Biochemist: Let's begin with the surface this minibinder covers. The target is a YbjN domain-containing protein from Acidithiobacillus ferrivorans. What does the binder meet there?

Structural biologist: Mostly a sheet with exposed aromatic side chains, edged by acidic residues, a stretch of helix and several loops. Three binder helices supply most of the contacts. Everything we say about binding, poses and outcomes alike, comes from computed structure predictions, not measurements.

Biochemist: Here are the two chains.
Target sequence: MRLLSEEEITLDVIRDVLKNVCHQVVEEDGSLWVSDESVSVGKKDGDSIVTFSFFIALPEHVDESTVRNVTLHCNDRYMFCKTIARDGYLEMYYQLDVAGGIFAHNIIHSIRRTSKIATGIVERLDALDLLNSGES
Starting binder sequence: MKYEGLGSSPAAILATAREIARQGDPEAEVAFFPSPAVALQVAFRAKQELRREDPDGDDPEVARLLEVARVFEREAFRRVRRSPAYSRFRR

Backbone model:
């Protein structure tokens, strides 16, 4: 697996690494969308952090205490990531520090771990009847 | 509502995926969900169920439905990213 220097790790290089193992990786508005994993990937210029994000819709009328408790639960249960409540949805994000360089497979591993955590969160919220699935 | 009964049922999720595909314009179908974040969640669950139906990728109909779900999902994410809540927080 190829070693990437910190200076090489741009969104373009990340896209190329991910395209080796993923169906579709599309760049739009300064981020990547990775369809196989349902994950957004971002990196700011001059920054050594690659951010992988997943989004979970919340029920329309969920109260603040339930949102707070769910967020605390996710952060307690799942390592390596942070889950934050936003207006109408949760964002879970995983951050990879690439200062000093990393192997290309670390990028692949990071997005797969993000997707695995995301699946766990969705299954947990489903079991608690806390997913927004539209009107039923 | 155009896309109903989505709860947790695999059958309902798959029926929704098939209906999105039947309409012929998956990007347009995002607007019929309560929010783009809901559309993203539906797409994610639909892809999971489709992959479970055809884990080896041998069924051309499942492959077609997966591609439709990906197009739908990409548009849903595009709308999430452009929302005021997303933009305001990430500044």
The starting design is our first template, and a variant replaces it only if predicted to be better. Take Phe44Trp on helix 3 together with Val80Tyr on helix 4. How does the pair fare?

Structural biologist: It is computed to be unfavorable, so the template stays. Phe44 packs on target Ser38, Phe54, Thr119 and Val122, and Trp44 touches the same four. Tyr80 keeps Val80's contact with Phe55 and adds packing and a hydrogen bond to Tyr89. Elsewhere, the binder's Ala37 loses Ala57 and Arg82 loses its salt bridge with Asp29. Perhaps the added bulk costs more than it brings, but the swaps can't be separated.

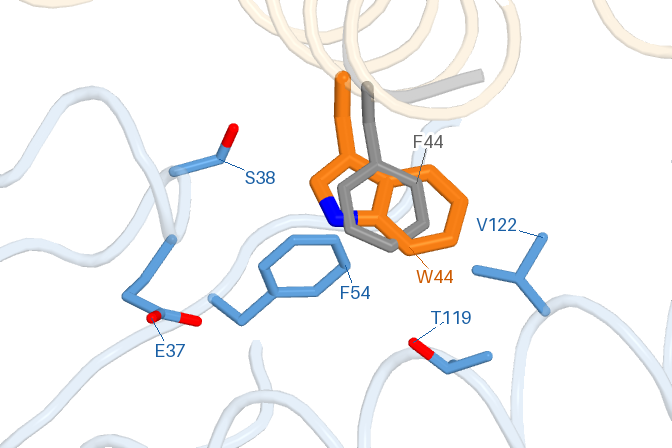
Phe44Trp beside target residues Glu37, Ser38, Phe54, Thr119 and Val122, with the old side chain gray, the new one orange and the target blue. Here and below, any dashes link polar atoms that lie close in one sampled model; some don't hold up in repeat predictions, and the text doesn't count them.

Biochemist: On helix 5, Phe89 packs on the target's Arg86. What about Phe89Arg?

Structural biologist: Strongly unfavorable, as computed, and the template is kept. The prediction no longer settles on a reliable placement, so there are no new contacts to read. A likely reason is charge: the swap puts a second arginine near Arg86, and like charges repel.

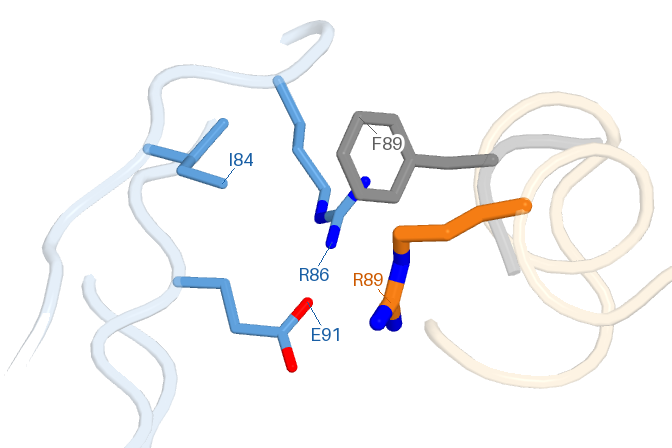
Phe89Arg, laid onto the template's pose, near target residues Ile84, Arg86 and Glu91.

Biochemist: Tyr86, also on helix 5, becomes phenylalanine: Tyr86Phe. Does the hydroxyl matter?

Structural biologist: Apparently not; the swap is computed to be neutral, and the template doesn't change. Tyr86 packs on the target's Phe55, and so does Phe86. The aromatic ring, which both share, is probably what counts.

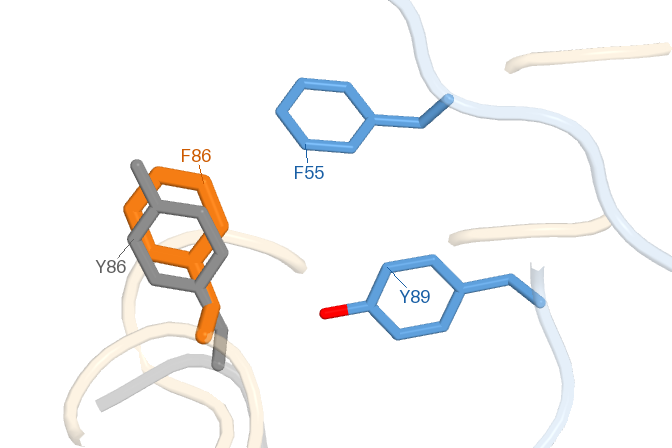
Tyr86Phe near target residues Phe55 and Tyr89.

Biochemist: Now helix 4, where Glu73 lies over the sheet. The variant is Glu73Phe.

Structural biologist: This one is computed to be strongly unfavorable, and the template stands. Glu73 packs on the target's Trp33 and Ser38 and hydrogen-bonds to Ser38. With Phe73 the model finds no dependable pose. Phenylalanine can't replace that hydrogen bond, which may be part of the cost.

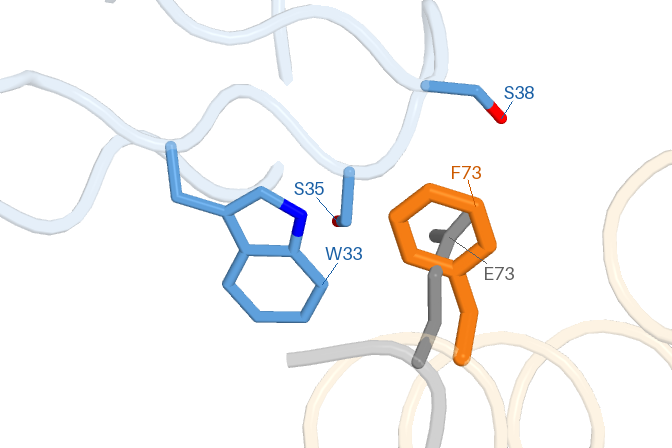
Glu73Phe near target residues Trp33, Ser35 and Ser38.

Biochemist: Leu40Met comes next, on helix 3, facing the target's Trp33 and Phe55.

Structural biologist: Computed to be favorable, it becomes the new template. Met40 packs on the same two aromatics. Nearby, the binder's Arg70 gains a hydrogen bond to His23 while Glu67 loses one to Gln24. Methionine's flexible, still greasy chain may suit the aromatic surface better, though the contacts barely distinguish the two.

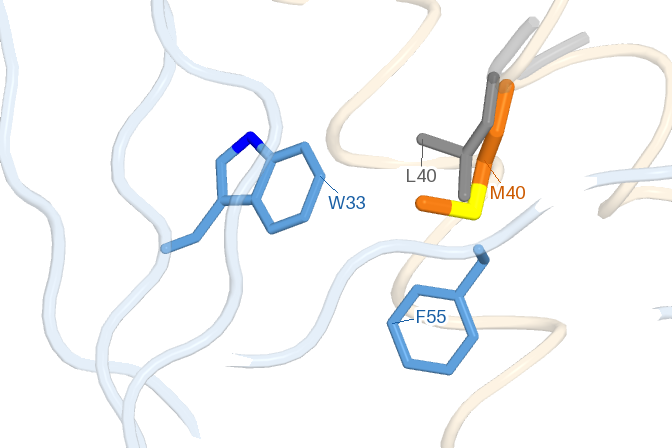
Leu40Met near target residues Trp33 and Phe55.

Biochemist: With Met40 in place, try two swaps: Ser8Phe in the loop before the helices, and Ala37Ser on helix 3.

Structural biologist: Together they are computed to be unfavorable, and the Met40 template stays. Phe8 packs on target residues Leu131, Asn132 and Ser133, where Ser8 made little contact. Ser37 keeps Ala37's packing on Ala57 and adds Tyr89. Against that, Arg52 loses its salt bridge with Glu123 and Arg70 its hydrogen bond to His23. The contacts don't settle why the sum is worse, or which swap is to blame.

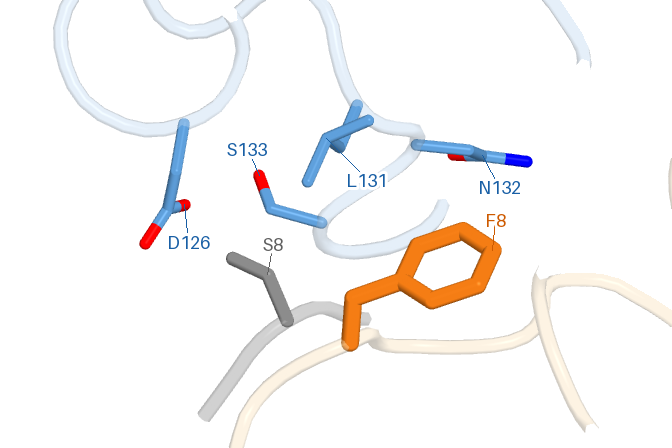
Ser8Phe near target residues Asp126, Leu131, Asn132 and Ser133.

Biochemist: Here is another pair: Glu73Gly on helix 4 with Phe89Ile on helix 5.

Structural biologist: The result is computed to be strongly unfavorable, so nothing is carried forward. Again the model offers no trustworthy pose. Glycine has no side chain to replace Glu73's contacts with Trp33 and Ser38, and isoleucine lacks the ring that Phe89 lays on Arg86. Either loss could contribute.

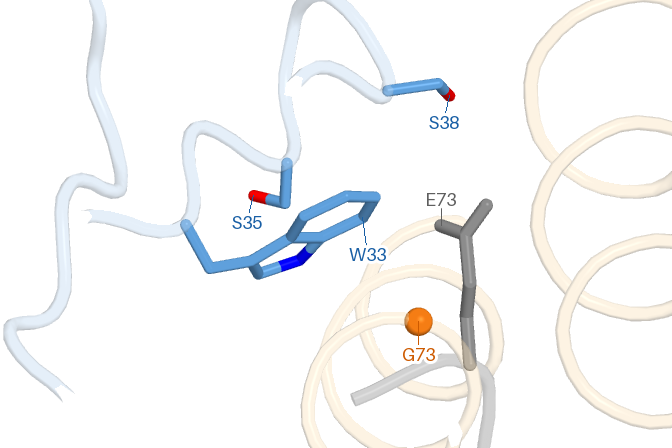
Glu73Gly near target residues Trp33, Ser35 and Ser38.

Biochemist: What if the new methionine becomes aromatic, as Met40Phe, alongside Val80Ile on helix 4?

Structural biologist: That pair is computed to be unfavorable, and Met40 remains. Phe40 gives up Trp33, keeps Phe55 and picks up Ser38 and Phe54. Ile80 holds Val80's contact with Tyr89 and adds Phe55. The rigid ring may fit less well than methionine, but Val80Ile could share the blame.

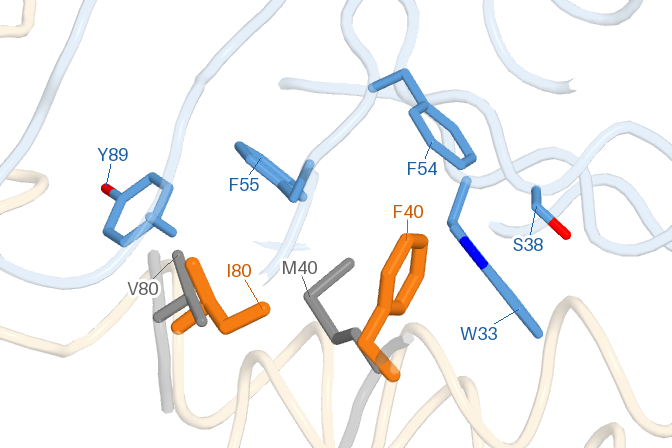
Met40Phe and Val80Ile near target residues Trp33, Ser38, Phe54, Phe55 and Tyr89.

Biochemist: Next, Leu6Val in the first loop and Phe89Glu on helix 5.

Structural biologist: Favorable, by the computed ranking, and both swaps enter the template. Glu89 still packs on Arg86 and now forms a salt bridge with it, plus hydrogen bonds to the backbone of Asp87 and to Tyr89. Val6 only grazes Asn132 and Ser133, where Leu6 had no lasting contact. Opposite charge at Arg86 is the likeliest source of the gain, though Val6's share is untested.

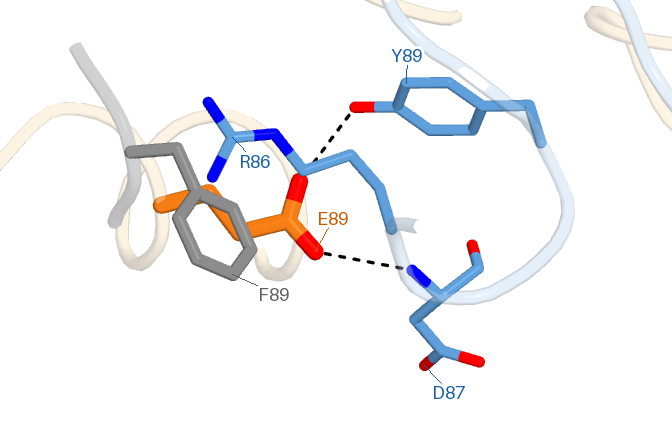
Phe89Glu near target residues Arg86, Asp87 and Tyr89.

Biochemist: Consider Ser8Glu in the loop with Phe44His on helix 3.

Structural biologist: They are computed to be unfavorable together, and the template holds. His44 keeps Ser38 and Phe54 and gains a hydrogen bond to Ser38, but loses Val122. Glu8 drops Ser8's contact with Leu131, and Arg45 loses Leu131 too. A smaller, more polar ring probably fills this greasy site less well, though Ser8Glu may also weigh in.

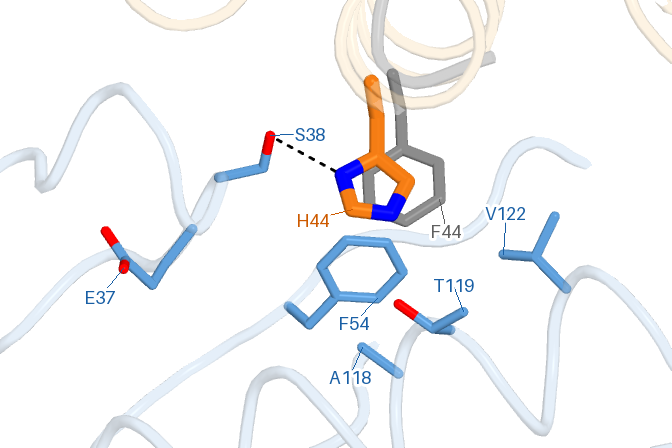
Phe44His near target residues Glu37, Ser38, Phe54, Ala118, Thr119 and Val122.

Biochemist: Then Glu67Tyr on helix 4 plus Tyr86Glu on helix 5?

Structural biologist: Strongly unfavorable is the computed verdict, and neither is kept. The whole pose shifts. Tyr67 loses Glu67's hydrogen bond to Gln24, Glu86 loses Phe55, and Phe44 comes away from Ser38 and Phe54. Charged Glu86 is a poor substitute for a ring against Phe55, but Glu67Tyr changes too, so the blame stays shared.

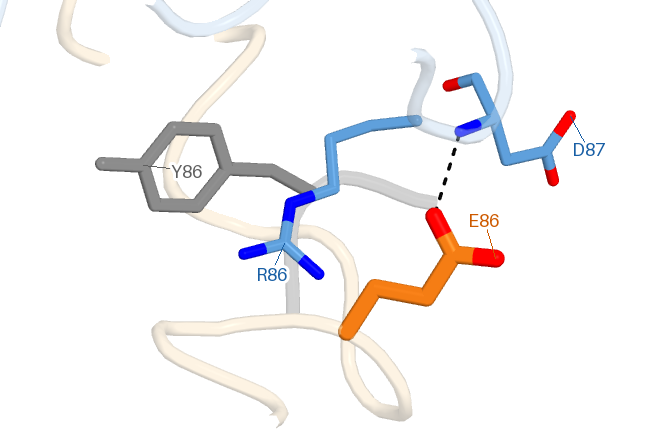
Tyr86Glu near target residues Arg86 and Asp87, with the old binder laid onto the new pose.

Biochemist: Now Gln41Thr on helix 3 with Arg81Ile on helix 4. Arg81 has salt bridges to the target's Glu28 and Asp29.

Structural biologist: Even so, the pair is computed to be favorable and becomes the template. Thr41 keeps its packing on Ile56 and its hydrogen bond to the backbone of Ala57, giving up only Leu131. Ile81 loses the salt bridges but packs on Glu28 and Asp29. Arg74, Arg78 and Arg82 still bring positive charge to that edge, which may be why Arg81 is expendable. The two contributions can't be divided.

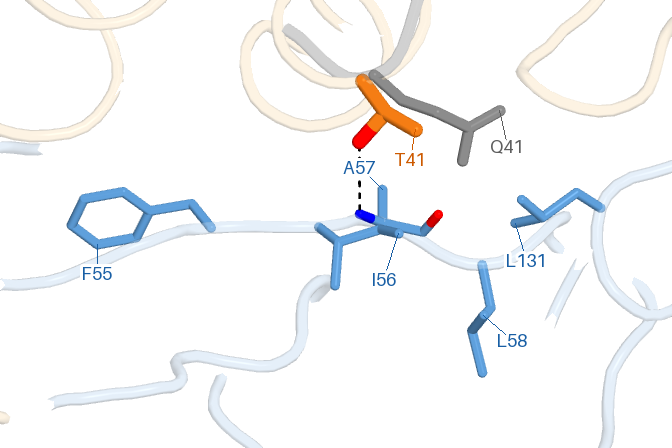
Gln41Thr near target residues Phe55, Ile56, Ala57, Leu58 and Leu131.

Biochemist: Gly7, in the first loop, pairs backbone to backbone with Leu131. How does Gly7Lys do?

Structural biologist: It is computed to be neutral, so the template isn't replaced. Lys7 loses that backbone hydrogen bond and only brushes Asn132, Glu135 and Ser136. Val6 also leaves Pro59, and Arg52 its salt bridge with Glu123. Lysine's attraction to nearby Glu135 might offset some of this, but the contacts alone don't explain the tie.

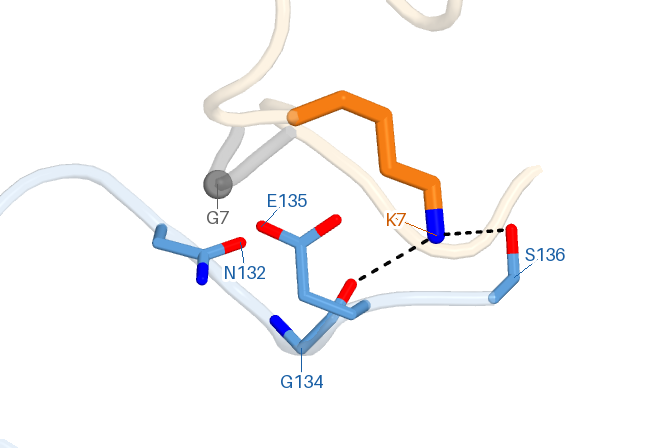
Gly7Lys near target residues Asn132, Gly134, Glu135 and Ser136, with the old binder laid onto the new pose.

Biochemist: Back to helix 4 for Glu73Tyr, which is aromatic but can hydrogen-bond.

Structural biologist: Still strongly unfavorable, as computed, and Glu73 stays. Tyr73 packs on Trp33 and Ser38 and hydrogen-bonds to the backbone of Ser38 rather than its side chain. Meanwhile Met40 loses Trp33. Tyrosine lacks glutamate's negative charge and is bulkier; either may matter, but the contacts don't account for so large a drop.

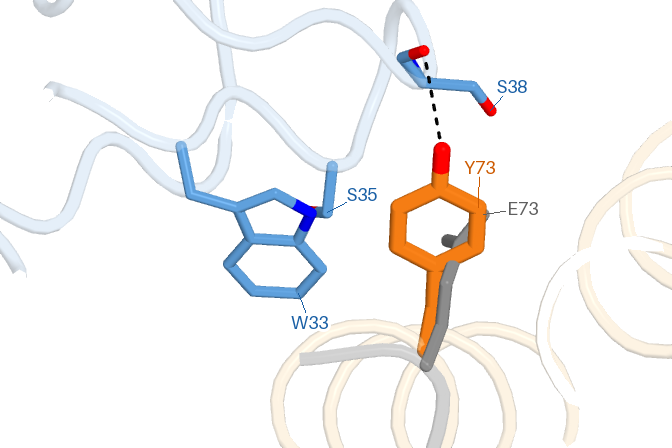
Glu73Tyr near target residues Trp33, Ser35 and Ser38.

Biochemist: Two swaps on helix 3: Phe44Gln and Arg52Glu.

Structural biologist: The pair is computed to be unfavorable, and the template is unchanged. Gln44 keeps Ser38 and Phe54 and gains a hydrogen bond to the backbone of Phe55, but loses Thr119 and Val122. Glu52 can't form Arg52's salt bridge with Glu123, since both are now acidic. Arg45 also loses Asp126. Both swaps look like poor chemical matches, and neither is tested alone.

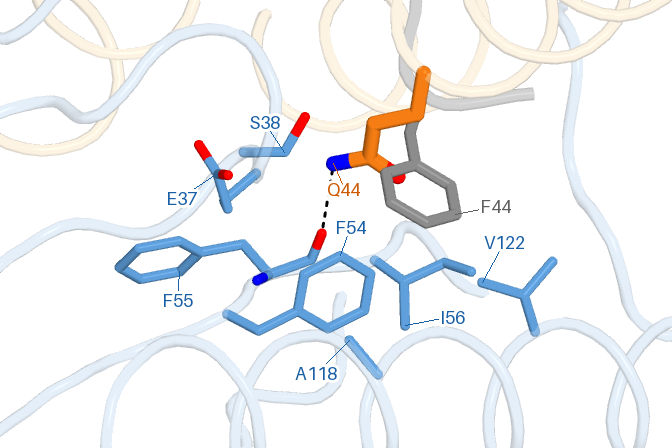
Phe44Gln near target residues Glu37, Ser38, Phe54, Phe55, Ile56, Ala118 and Val122.

Biochemist: And Phe44Tyr, by itself?

Structural biologist: Neutral, as computed, so Phe44 stays. Tyr44 packs on Ser38, Phe54 and Val122, and trades packing on Thr119 for a hydrogen bond to it. Keeping a ring of similar size probably preserves the fit, even though Arg52's salt bridge with Glu123 is lost.

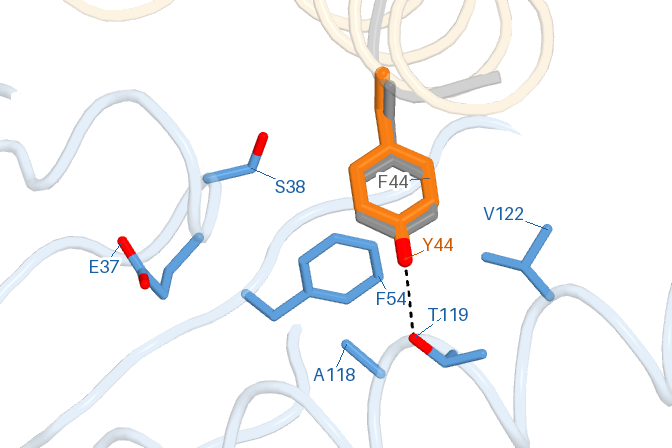
Phe44Tyr near target residues Glu37, Ser38, Phe54, Ala118, Thr119 and Val122.

Biochemist: What about Val38Ile and Arg45Lys, both on helix 3?

Structural biologist: As a pair they are computed to be neutral, and the template stands. Lys45 keeps the salt bridge with Asp126 and the packing on Leu131, as expected from the conserved positive charge. Ile38 packs on Ala57, which Val38 hardly reaches, with no visible benefit overall.

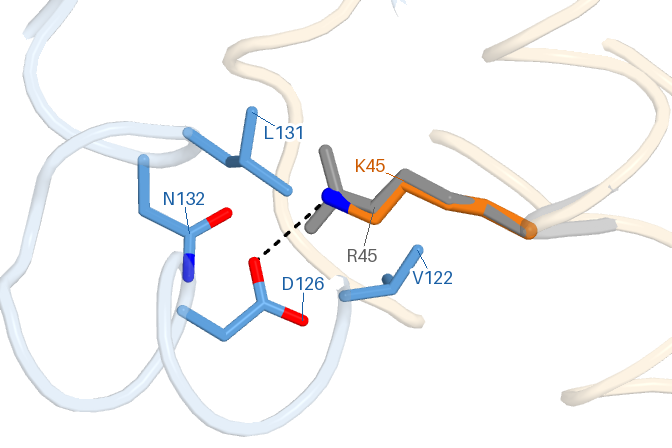
Arg45Lys near target residues Val122, Asp126, Leu131 and Asn132.

Biochemist: Which design is the overall best, then?

Structural biologist: The template carrying Leu6Val, Leu40Met, Gln41Thr, Arg81Ile and Phe89Glu. It is predicted to be far better than the starting design.
Best binder sequence: MKYEGVGSSPAAILATAREIARQGDPEAEVAFFPSPAVAMTVAFRAKQELRREDPDGDDPEVARLLEVARVFEREAFRRVIRSPAYSRERR

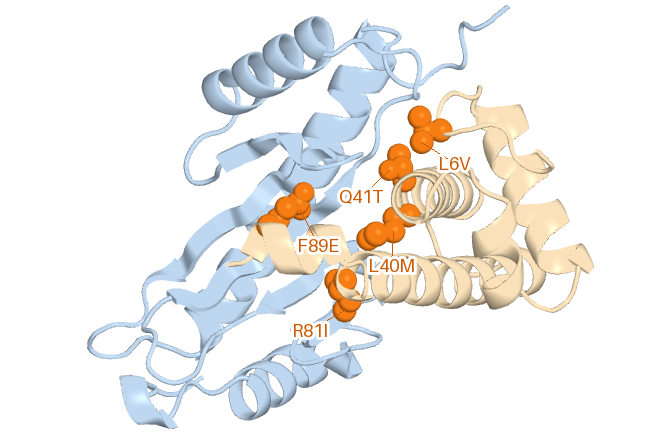
The whole final complex, target pale blue and binder pale orange, with the side chains that differ from the start as orange spheres.

Biochemist: So what does this target want from a binder?

Structural biologist: The predictions favor greasy side chains over the sheet: methionine at 40, facing Trp33 and Phe55, and an aromatic ring at 86 against Phe55. At 44, phenylalanine and tyrosine score alike beside Phe54 and Val122. Tryptophan, histidine and glutamine all came in losing pairs, so the case against them is suggestive.

Biochemist: And the charges?

Structural biologist: Glutamate at 73 looks essential: phenylalanine and tyrosine each fail alone, and glycine fails in a pair. At 89, facing Arg86, glutamate is favored and arginine is to be avoided. Around Glu28, Asp29, Asp36 and Asp126, the design relies on basic side chains, and lysine seems able to stand in for arginine at 45. Not every arginine is needed, since isoleucine at 81 belongs to a winning pair. Threonine at 41 comes from that same pair, so its own value remains open. In the first loop, position 7 tolerates lysine, while phenylalanine and glutamate at 8 appear only in losing pairs.